The target was flavin reductase from Hyphomicrobiales.

Target sequence: MANETSMSVRFRTLFRRFTTGVAVVGVVGKDGPIGATVNSLTAVSLDPMLLLFCARNGSRTAARIQEVGAFSVNILTAEQEDVSRHYAGAPSAEIDWKWRSGSSTVKLENANAMFSCRLEKVHPAGDHIIIVGRVIAMDGPETPSTPLLYHGGSYAALPLPRSTPETFDPHDFWWTG

Starting minibinder sequence: QRYEPSPEAFLDLDGRIDTDFFVAQWQDDGPGAEESREEVEARIAAALERHPSPKEAAAALIELRRSL

In silico complex, binder last:
């Protein structure tokens, strides 16, 4: 069990107010695909196309990624909460989802977006590591489903849009940094 | 140091070479990155004819690339 202080509890409590999507990182394993749920996914660069996520020290999935040198990032839909719970350490008795082969070693069927990555870099970062991946293939449905969200320590779903989507993109602020 | 995928990363769930991933990685950077998809596919086909398994073919292609 992790050593918890009042400061570490406060850190997590405050940070959980920053709403995220949810993703599963996947990699080939000895007995089929393995994965880990993350909400630390970040788009890093357009040229080259880089992303990152953070994994705890001791993560079996992160160790396997470093052995294989390739992994997938699978952004989840609101219908995939059971997938998220399973790969976050709450194993399901029934596994109803499938991994499929494609432009990566393995990809999670029915995800909203799938990125096939080559391992680019690993950085130690306290009790975690930062895994940087170079995106070499991308996939996803033409029409995305409602995303799975994480806020305040709980799963959530996206509310109805407050603005006109698809016609407003001149202020994509994460590219202007 | 650049990370290089192991031969297993290039195999699909049926144990065949994942051509799309292999071509994408080959064309990303490094020796032979300028080759067309068709040229890389020809190398894959040749390796599959010369080696007893897709894993060994992938390993041979990784090694071949280093010599380009």
């Amino acid at each position: 069990m992790a050593n918890e202080t009042s400061m570490s509890v406060r850190f997590r409590t405050l940070f959980r107010r920053f709403t995220t999507g949810v993703a599963v990182v996947g990699v080939v394993g000895k007995d089929g695909p393995i994965g880990a749920t993350v909400n630390s996914l970040t788009a890093v660069s357009l040229d080259p196309m880089l992303l990152l996520f953070c994994a705890r020290n001791g993560s079996r999935t992160a160790a396997r990624i470093q052995e294989v040198g390739a992994f997938s990032v699978n952004i989840l839909t609101a219908e995939q909460e059971d997938v998220s719970r399973h790969y976050a350490g709450a194993p399901s008795a029934e596994i109803d989802w499938k991994w499929r082969s494609g432009s990566s070693t393995v990809k999670l069927e029915n995800a909203n977006a799938m990125f096939s990555c080559r391992l680019e870099k690993v950085h130690p970062a306290g009790d975690h590591i930062i895994i940087v991946g170079r995106v070499i293939a991308m996939d996803g449905p033409e029409t995305p489903s409602t995303p799975l969200l994480y806020h305040g320590g709980s799963y959530a779903a996206l509310p109805l849009p407050r603005s006109t989507p698809e016609t407003f993109d001149p202020h994509d602020f994460w590219w202007t940094g | 140091q650049r990370y290089e995928p192991s031969p297993e990363a290039f195999l699909d769930l049926d144990g065949r070479i994942d051509t799309d991933f292999f071509v994408a990685q080959w064309q990303d950077d490094g020796p032979g990155a300028e080759e067309s998809r068709e040229e890389v596919e020809a190398r894959i086909a040749a390796a599959l004819e010369r080696h007893p398994s897709p894993k060994e073919a992938a390993a041979a292609l990784i090694e071949l690339r280093r010599s380009l």

All complexes were modelled, and the binding outcomes were predicted from them rather than measured.

The first design was Tyr3Phe+Pro5Leu+Gln25Leu. In the starting binder, Tyr3 lay against target Leu119 and Glu120, while loop residue Pro5 and first-helix residue Gln25 both touched target Arg118. The design ranked far better and became the incumbent. Phe3 had no stable contact, Leu5 met target Gly69, and Leu25 reached target Ile136 as well as Arg118. Binder Leu13 and Asp18 gained hydrogen bonds to target Ser101 and Ser104, respectively. Added nonpolar contact may have seated the binder better, although no single mutation could be credited.

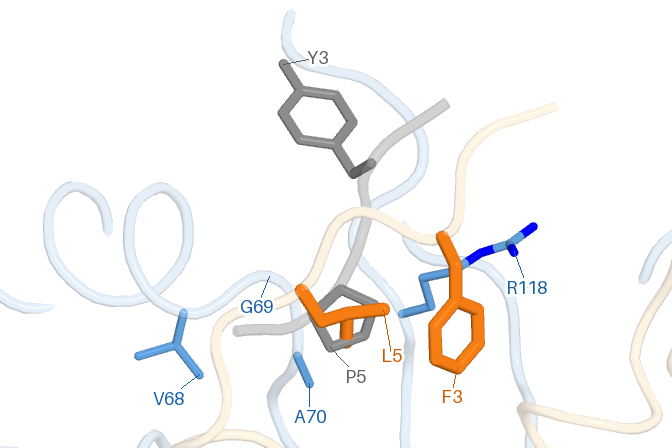
Tyr3Phe+Pro5Leu near target Gly69 and Arg118, with old side chains gray, new ones orange and target residues blue. Each close-up shows one of several predicted models, with close polar atoms joined by dashes; the discussion ignores those that don't recur across predictions.

Leu5Pro+Leu13Glu+Asp29Asn altered three loop residues. Leu5 had touched target Gly69, Leu13 had nestled against target Pro33, Trp99 and Ser101, and Asp29 had grazed target Arg118 and Arg134. Predicted affinity was much lower. Pro5 returned to target Arg118, and Glu13 hydrogen-bonded to target Ser101 and Gly102 but left Pro33 and Trp99. Polar contacts apparently could not replace leucine's nonpolar fit.

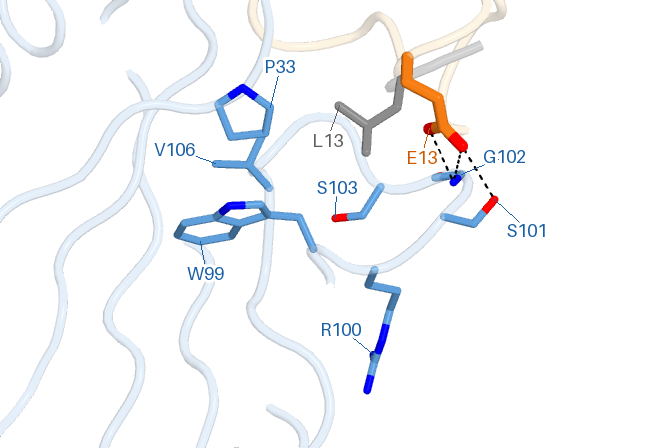
Leu13Glu beside target Pro33, Trp99, Ser101 and Gly102.

In Leu13Ile+Phe21His+Asp29Glu, the same Leu13 and Asp29 changed along with helical Phe21, which had covered target Ala70, Thr105, Ser116 and Ile136. Computed binding went down sharply. The complex could not be modelled reliably, but histidine was plausibly too polar for the surface under Phe21.

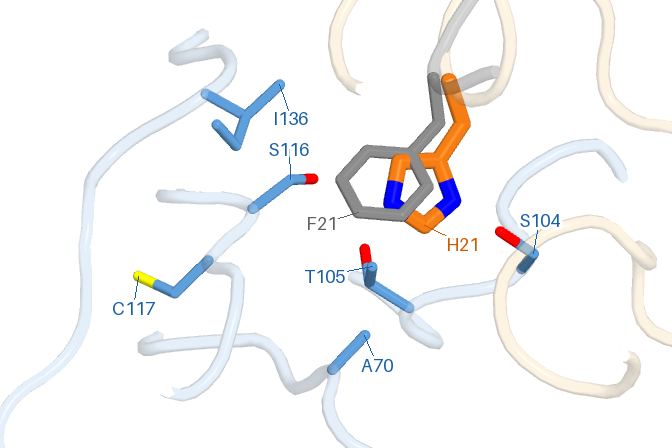
Phe21His near target Ala70, Ser116 and Ile136.

Asp12Trp+Leu13Gln+Asp18His replaced Leu13 and two loop aspartates: Asp12 had touched target Gly102, and Asp18 had hydrogen-bonded to the backbone and side chain of target Ser104. The design ranked far worse. Its placement was uncertain, though bulky rings may have disturbed the fit between the two proteins' loops.

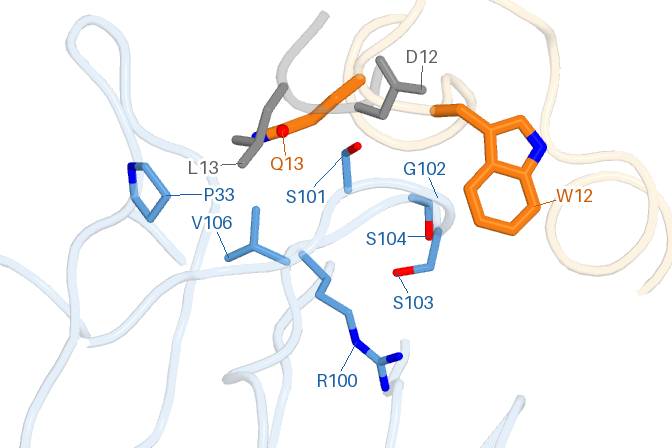
Asp12Trp+Leu13Gln beside target Pro33, Ser101 and Gly102.

Next came Phe10Ser+Leu13Ser+Asp29Gly. Phe10 had only brushed target Ser104 and Asp29 was similarly peripheral, whereas Leu13 had rested on target Pro33 and Trp99. This design was predicted to bind much worse. No dependable arrangement emerged, and serine probably offered too little nonpolar surface to replace Leu13.

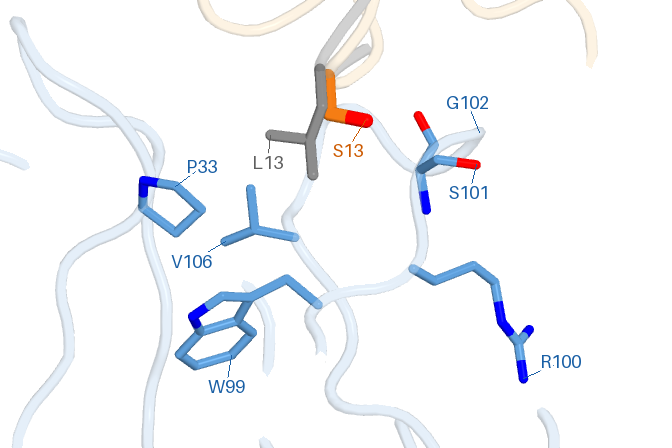
Leu13Ser near target Pro33 and Trp99.

Glu8Gln+Leu11Met+Asp28Tyr changed Leu11, which had skimmed target Ser104, and two acids: Glu8 had formed a salt bridge with target Arg64, and helical Asp28 another with target Arg134. Predicted affinity was far lower. The new contacts were unresolved, but neutral side chains cannot form salt bridges, which suggested that charge pairing mattered.

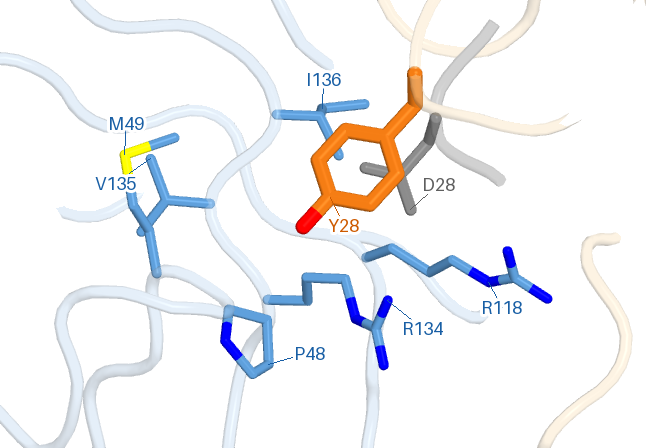
Asp28Tyr beside target Arg118, Arg134 and Ile136.

Leu5Pro+Leu13Ala exchanged the leucines that had met target Gly69 and the target's Pro33 and Trp99 patch. It ranked well below the incumbent. The binder found no convincing position, perhaps because alanine was too short to span that patch.

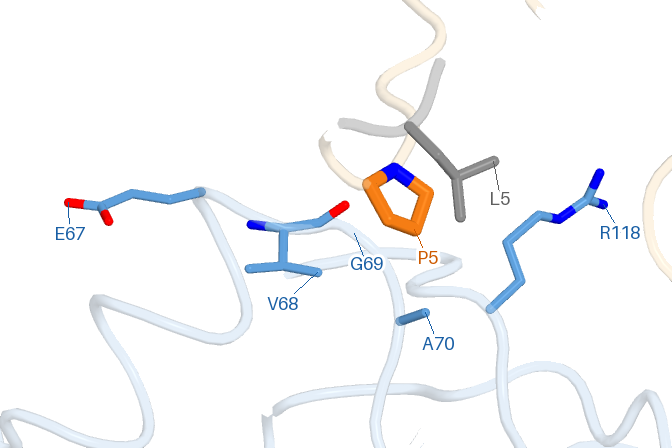
Leu5Pro near target Gly69 and Arg118.

Glu8Gln+Leu13Tyr+Phe21Ser involved the binder's partners for target Arg64, Trp99 and Ile136, respectively. Computed binding dropped steeply. With no trustworthy model of the complex, the loss of a charge and of the broad Phe21 ring remained only likely causes.

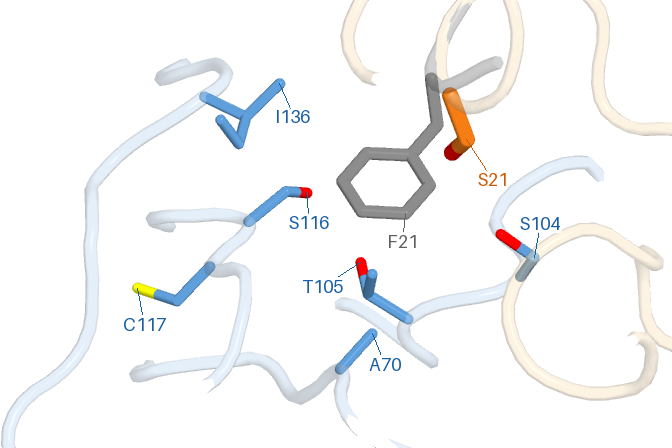
Phe21Ser near target Ala70, Thr105 and Ile136.

Ser6Pro+Ala9Ser+Leu13Met changed three residues whose backbones had hydrogen-bonded to the target, at Val68, Ser104 and Ser101 in turn. The design ranked much worse, and its contacts could not be assigned. Proline restricts the backbone and lacks an amide hydrogen, so it may have disrupted the pairing with target Val68.

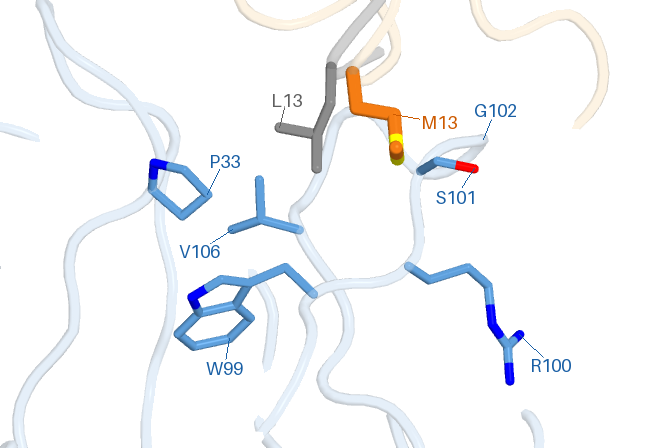
Leu13Met beside target Pro33, Trp99 and Ser101.

In Ala9Glu+Leu13Phe+Asp28Ser, the original residues had engaged target Ser104, Trp99 and Arg134, respectively. Binding was predicted to be far worse. The modelled placement was doubtful, but serine could not keep the salt bridge, and phenylalanine may have been a poor shape for the Leu13 site despite being nonpolar.

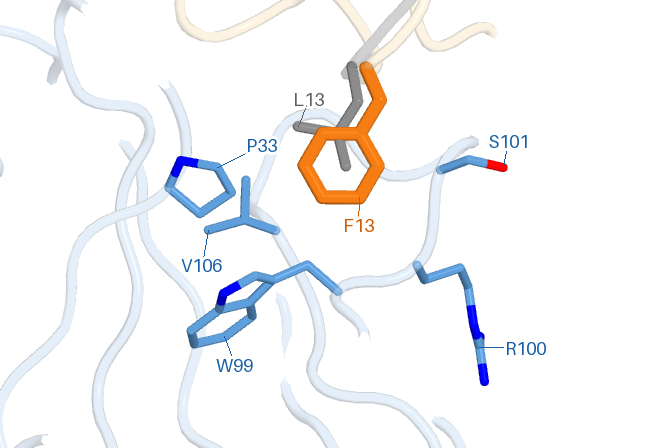
Leu13Phe near target Pro33 and Trp99.

Leu11Ile+Asp18Glu+Phe21Leu altered two residues beside target Ser104 and the ring that had stretched from target Ala70 to Ile136. The design ranked worse. Ile11 made no lasting contact, Glu18 kept the hydrogen bond to the backbone of target Ser104 but not to its side chain, and Leu21 touched only target Ile136. Thinner packing and the missing bond could each have contributed.

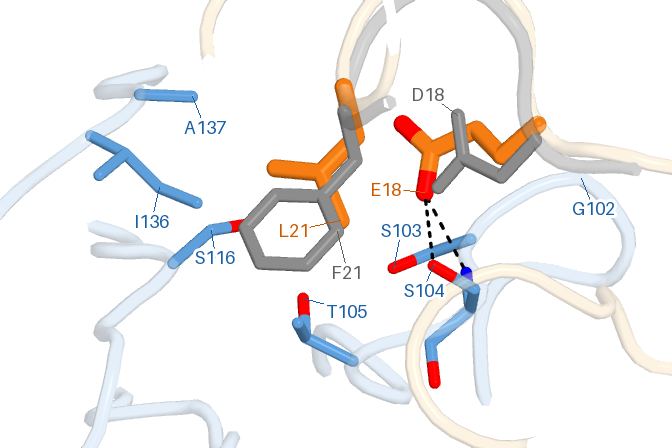
Asp18Glu+Phe21Leu beside target Ser104, Thr105 and Ile136.

Phe21Gln+Leu25Glu replaced two helix residues that had shared target Ile136. Predicted affinity was much lower. No clear binding mode appeared, consistent with polar side chains being poor partners for isoleucine.

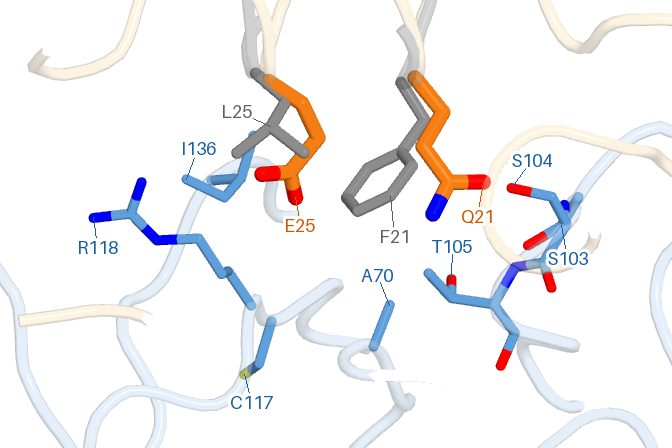
Phe21Gln+Leu25Glu near target Ala70, Arg118 and Ile136.

Leu5Ile+Leu25Arg changed one leucine lying on target Gly69 and another on target Arg118 and Ile136. Computed binding went far down. Although the geometry was uncertain, repulsion between Arg25 and target Arg118 was a reasonable explanation.

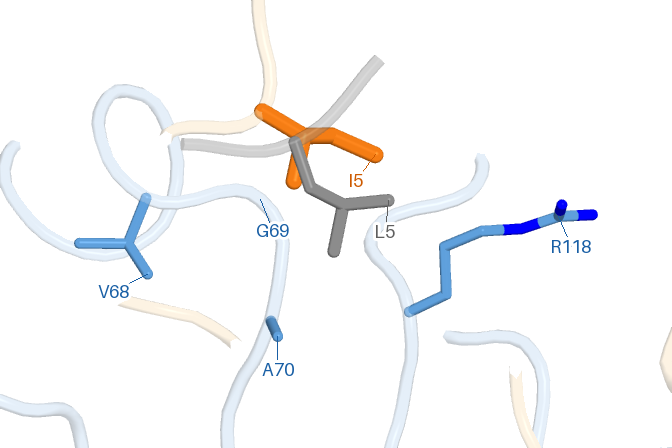
Leu5Ile beside target Gly69 and Arg118.

Leu11His+Asp18Tyr+Leu25Tyr put rings at two positions bordering target Ser104 and one contacting target Arg118 and Ile136. It ranked far worse. Tyr18 lay along target residues 102 to 105 without the aspartate's hydrogen bonds, and Tyr25 missed target Ile136. Binder Ala9 also lost its bond to target Ser104, and binder Leu13 left target Pro33, suggesting that the extra bulk displaced the loop.

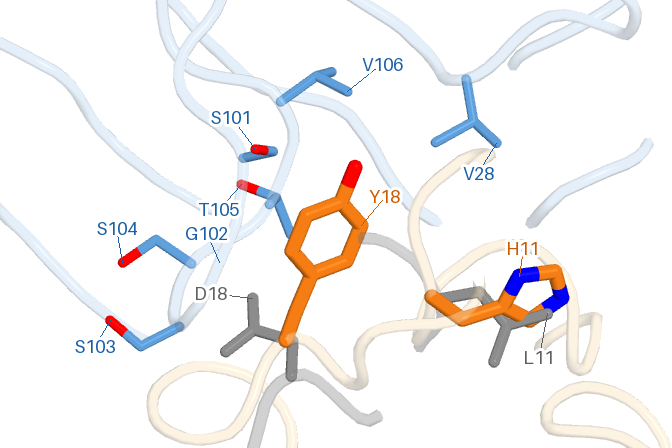
Leu11His+Asp18Tyr near target Gly102, Ser103, Ser104 and Thr105.

With Leu11Lys+Phe21Leu+Asp28Arg, the mutations fell on a light contact with target Ser104, the ring over target Ile136 and the salt bridge to target Arg134. The design was predicted to bind much worse. It could not be placed with confidence, possibly because Arg28 faced a like charge while Leu21 supplied less surface.

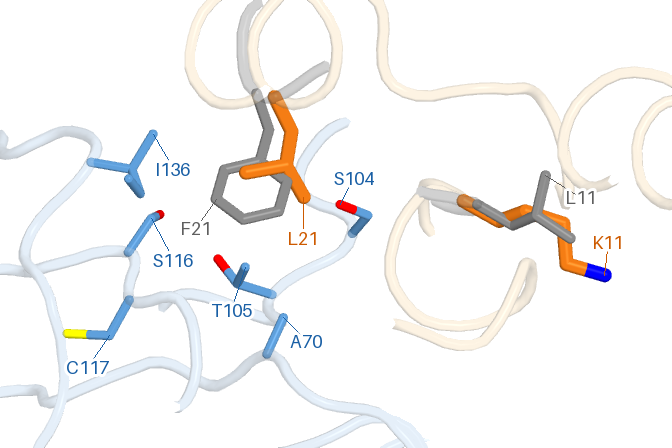
Leu11Lys+Phe21Leu near target Ala70, Ser104 and Ile136.

Asp12Asn+Leu13Gly+Asp18Glu changed residues that had run along target Ser101 to Ser104. Predicted affinity was far lower, and the interface was poorly defined. Glycine removed the leucine side chain entirely and probably loosened the binder's loop.

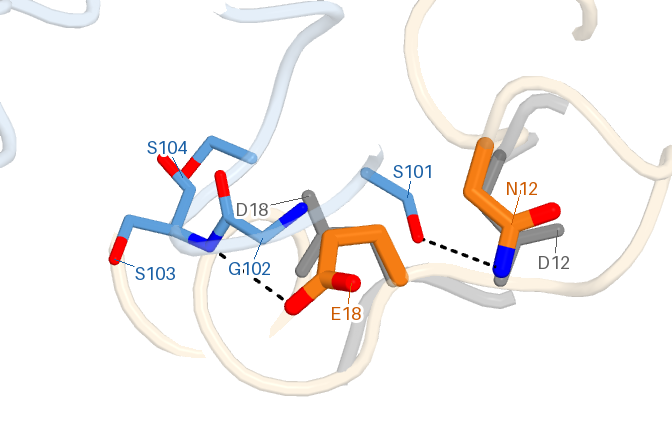
Asp12Asn+Asp18Glu beside target Ser101 to Ser104.

Leu11Ile+Ser67Arg paired a loop residue that had grazed target Ser104 with a third-helix residue that had no regular target contact. The design ranked better and became the incumbent. Ile11 still only skimmed target Ser104, and Arg67 gained no stable partner, so their contacts did not explain the improvement.

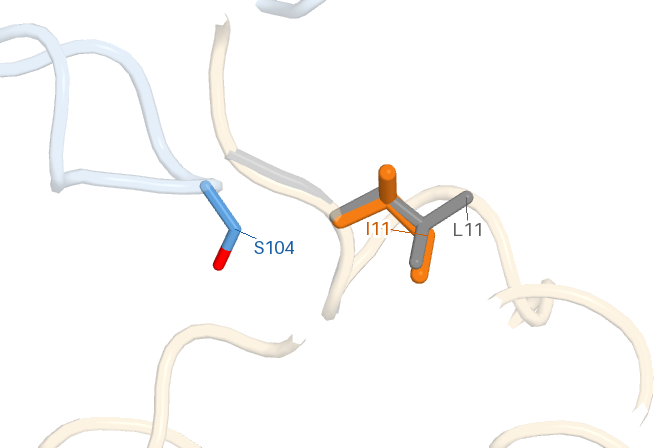
Leu11Ile beside target Ser104.

Phe3Leu+Phe10Ile+Asp18Asn was made in this new incumbent, where Phe3 lay along target Leu119 to Val122, Phe10 brushed target Ser104 and Asp18 hydrogen-bonded to that serine. Computed binding went down. Leu3 fell short of target Val122, Ile10 grazed target Thr105, and Asn18 bonded to target Gly102 and Thr105 instead of Ser104. Binder Leu13 also lost its backbone-to-backbone bond with target Ser101. Shorter reach and rearranged hydrogen bonds were both plausible causes.

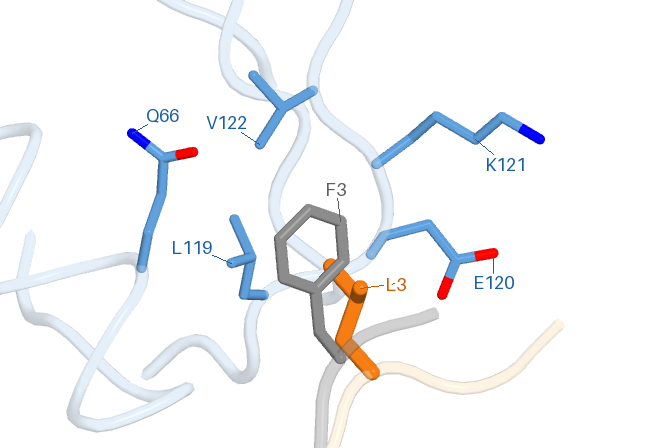
Phe3Leu near target Leu119 to Val122.

The best design overall therefore carried Tyr3Phe+Pro5Leu+Leu11Ile+Gln25Leu+Ser67Arg. It ranked far better than the starting binder and had a confidently predicted interface.

Final sequence: QRFELSPEAFIDLDGRIDTDFFVALWQDDGPGAEESREEVEARIAAALERHPSPKEAAAALIELRRRL

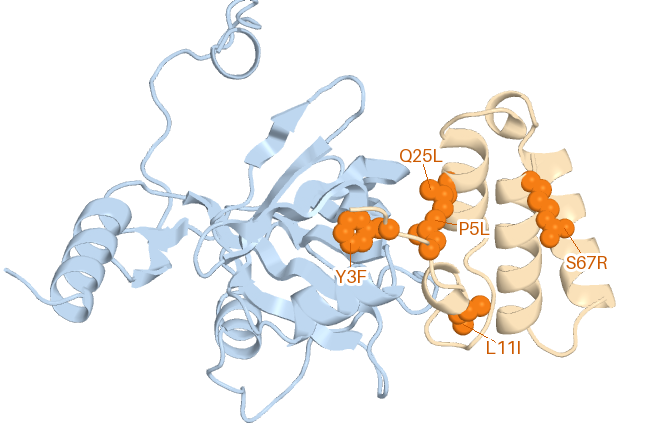
The final complex, with the target pale blue, the binder pale orange and side chains that differ from the start as orange spheres.

Against this target, the predictions favored two nonpolar anchors: binder Leu13 on target Pro33 and Trp99, and binder Phe21 with Leu25 around target Ile136. Every design that replaced one of these in the incumbent ranked lower, although other mutations always came with the change. Binder Phe3 and Leu5 extended the packing to target Leu119 through Val122 and to Gly69.

Around the anchors, the predictions favored a short acid at binder position 18 to hydrogen-bond with target Ser104, and acids at positions 8 and 28 to pair with target Arg64 and Arg134. They also favored a loop whose backbone at positions 6, 9 and 13 could bond to target Val68, Ser104 and Ser101. The changes they suggested avoiding were polar, smaller or reshaped anchors, proline at binder position 5 or 6, a ring at position 18, and positive charge facing target Arg118 or Arg134.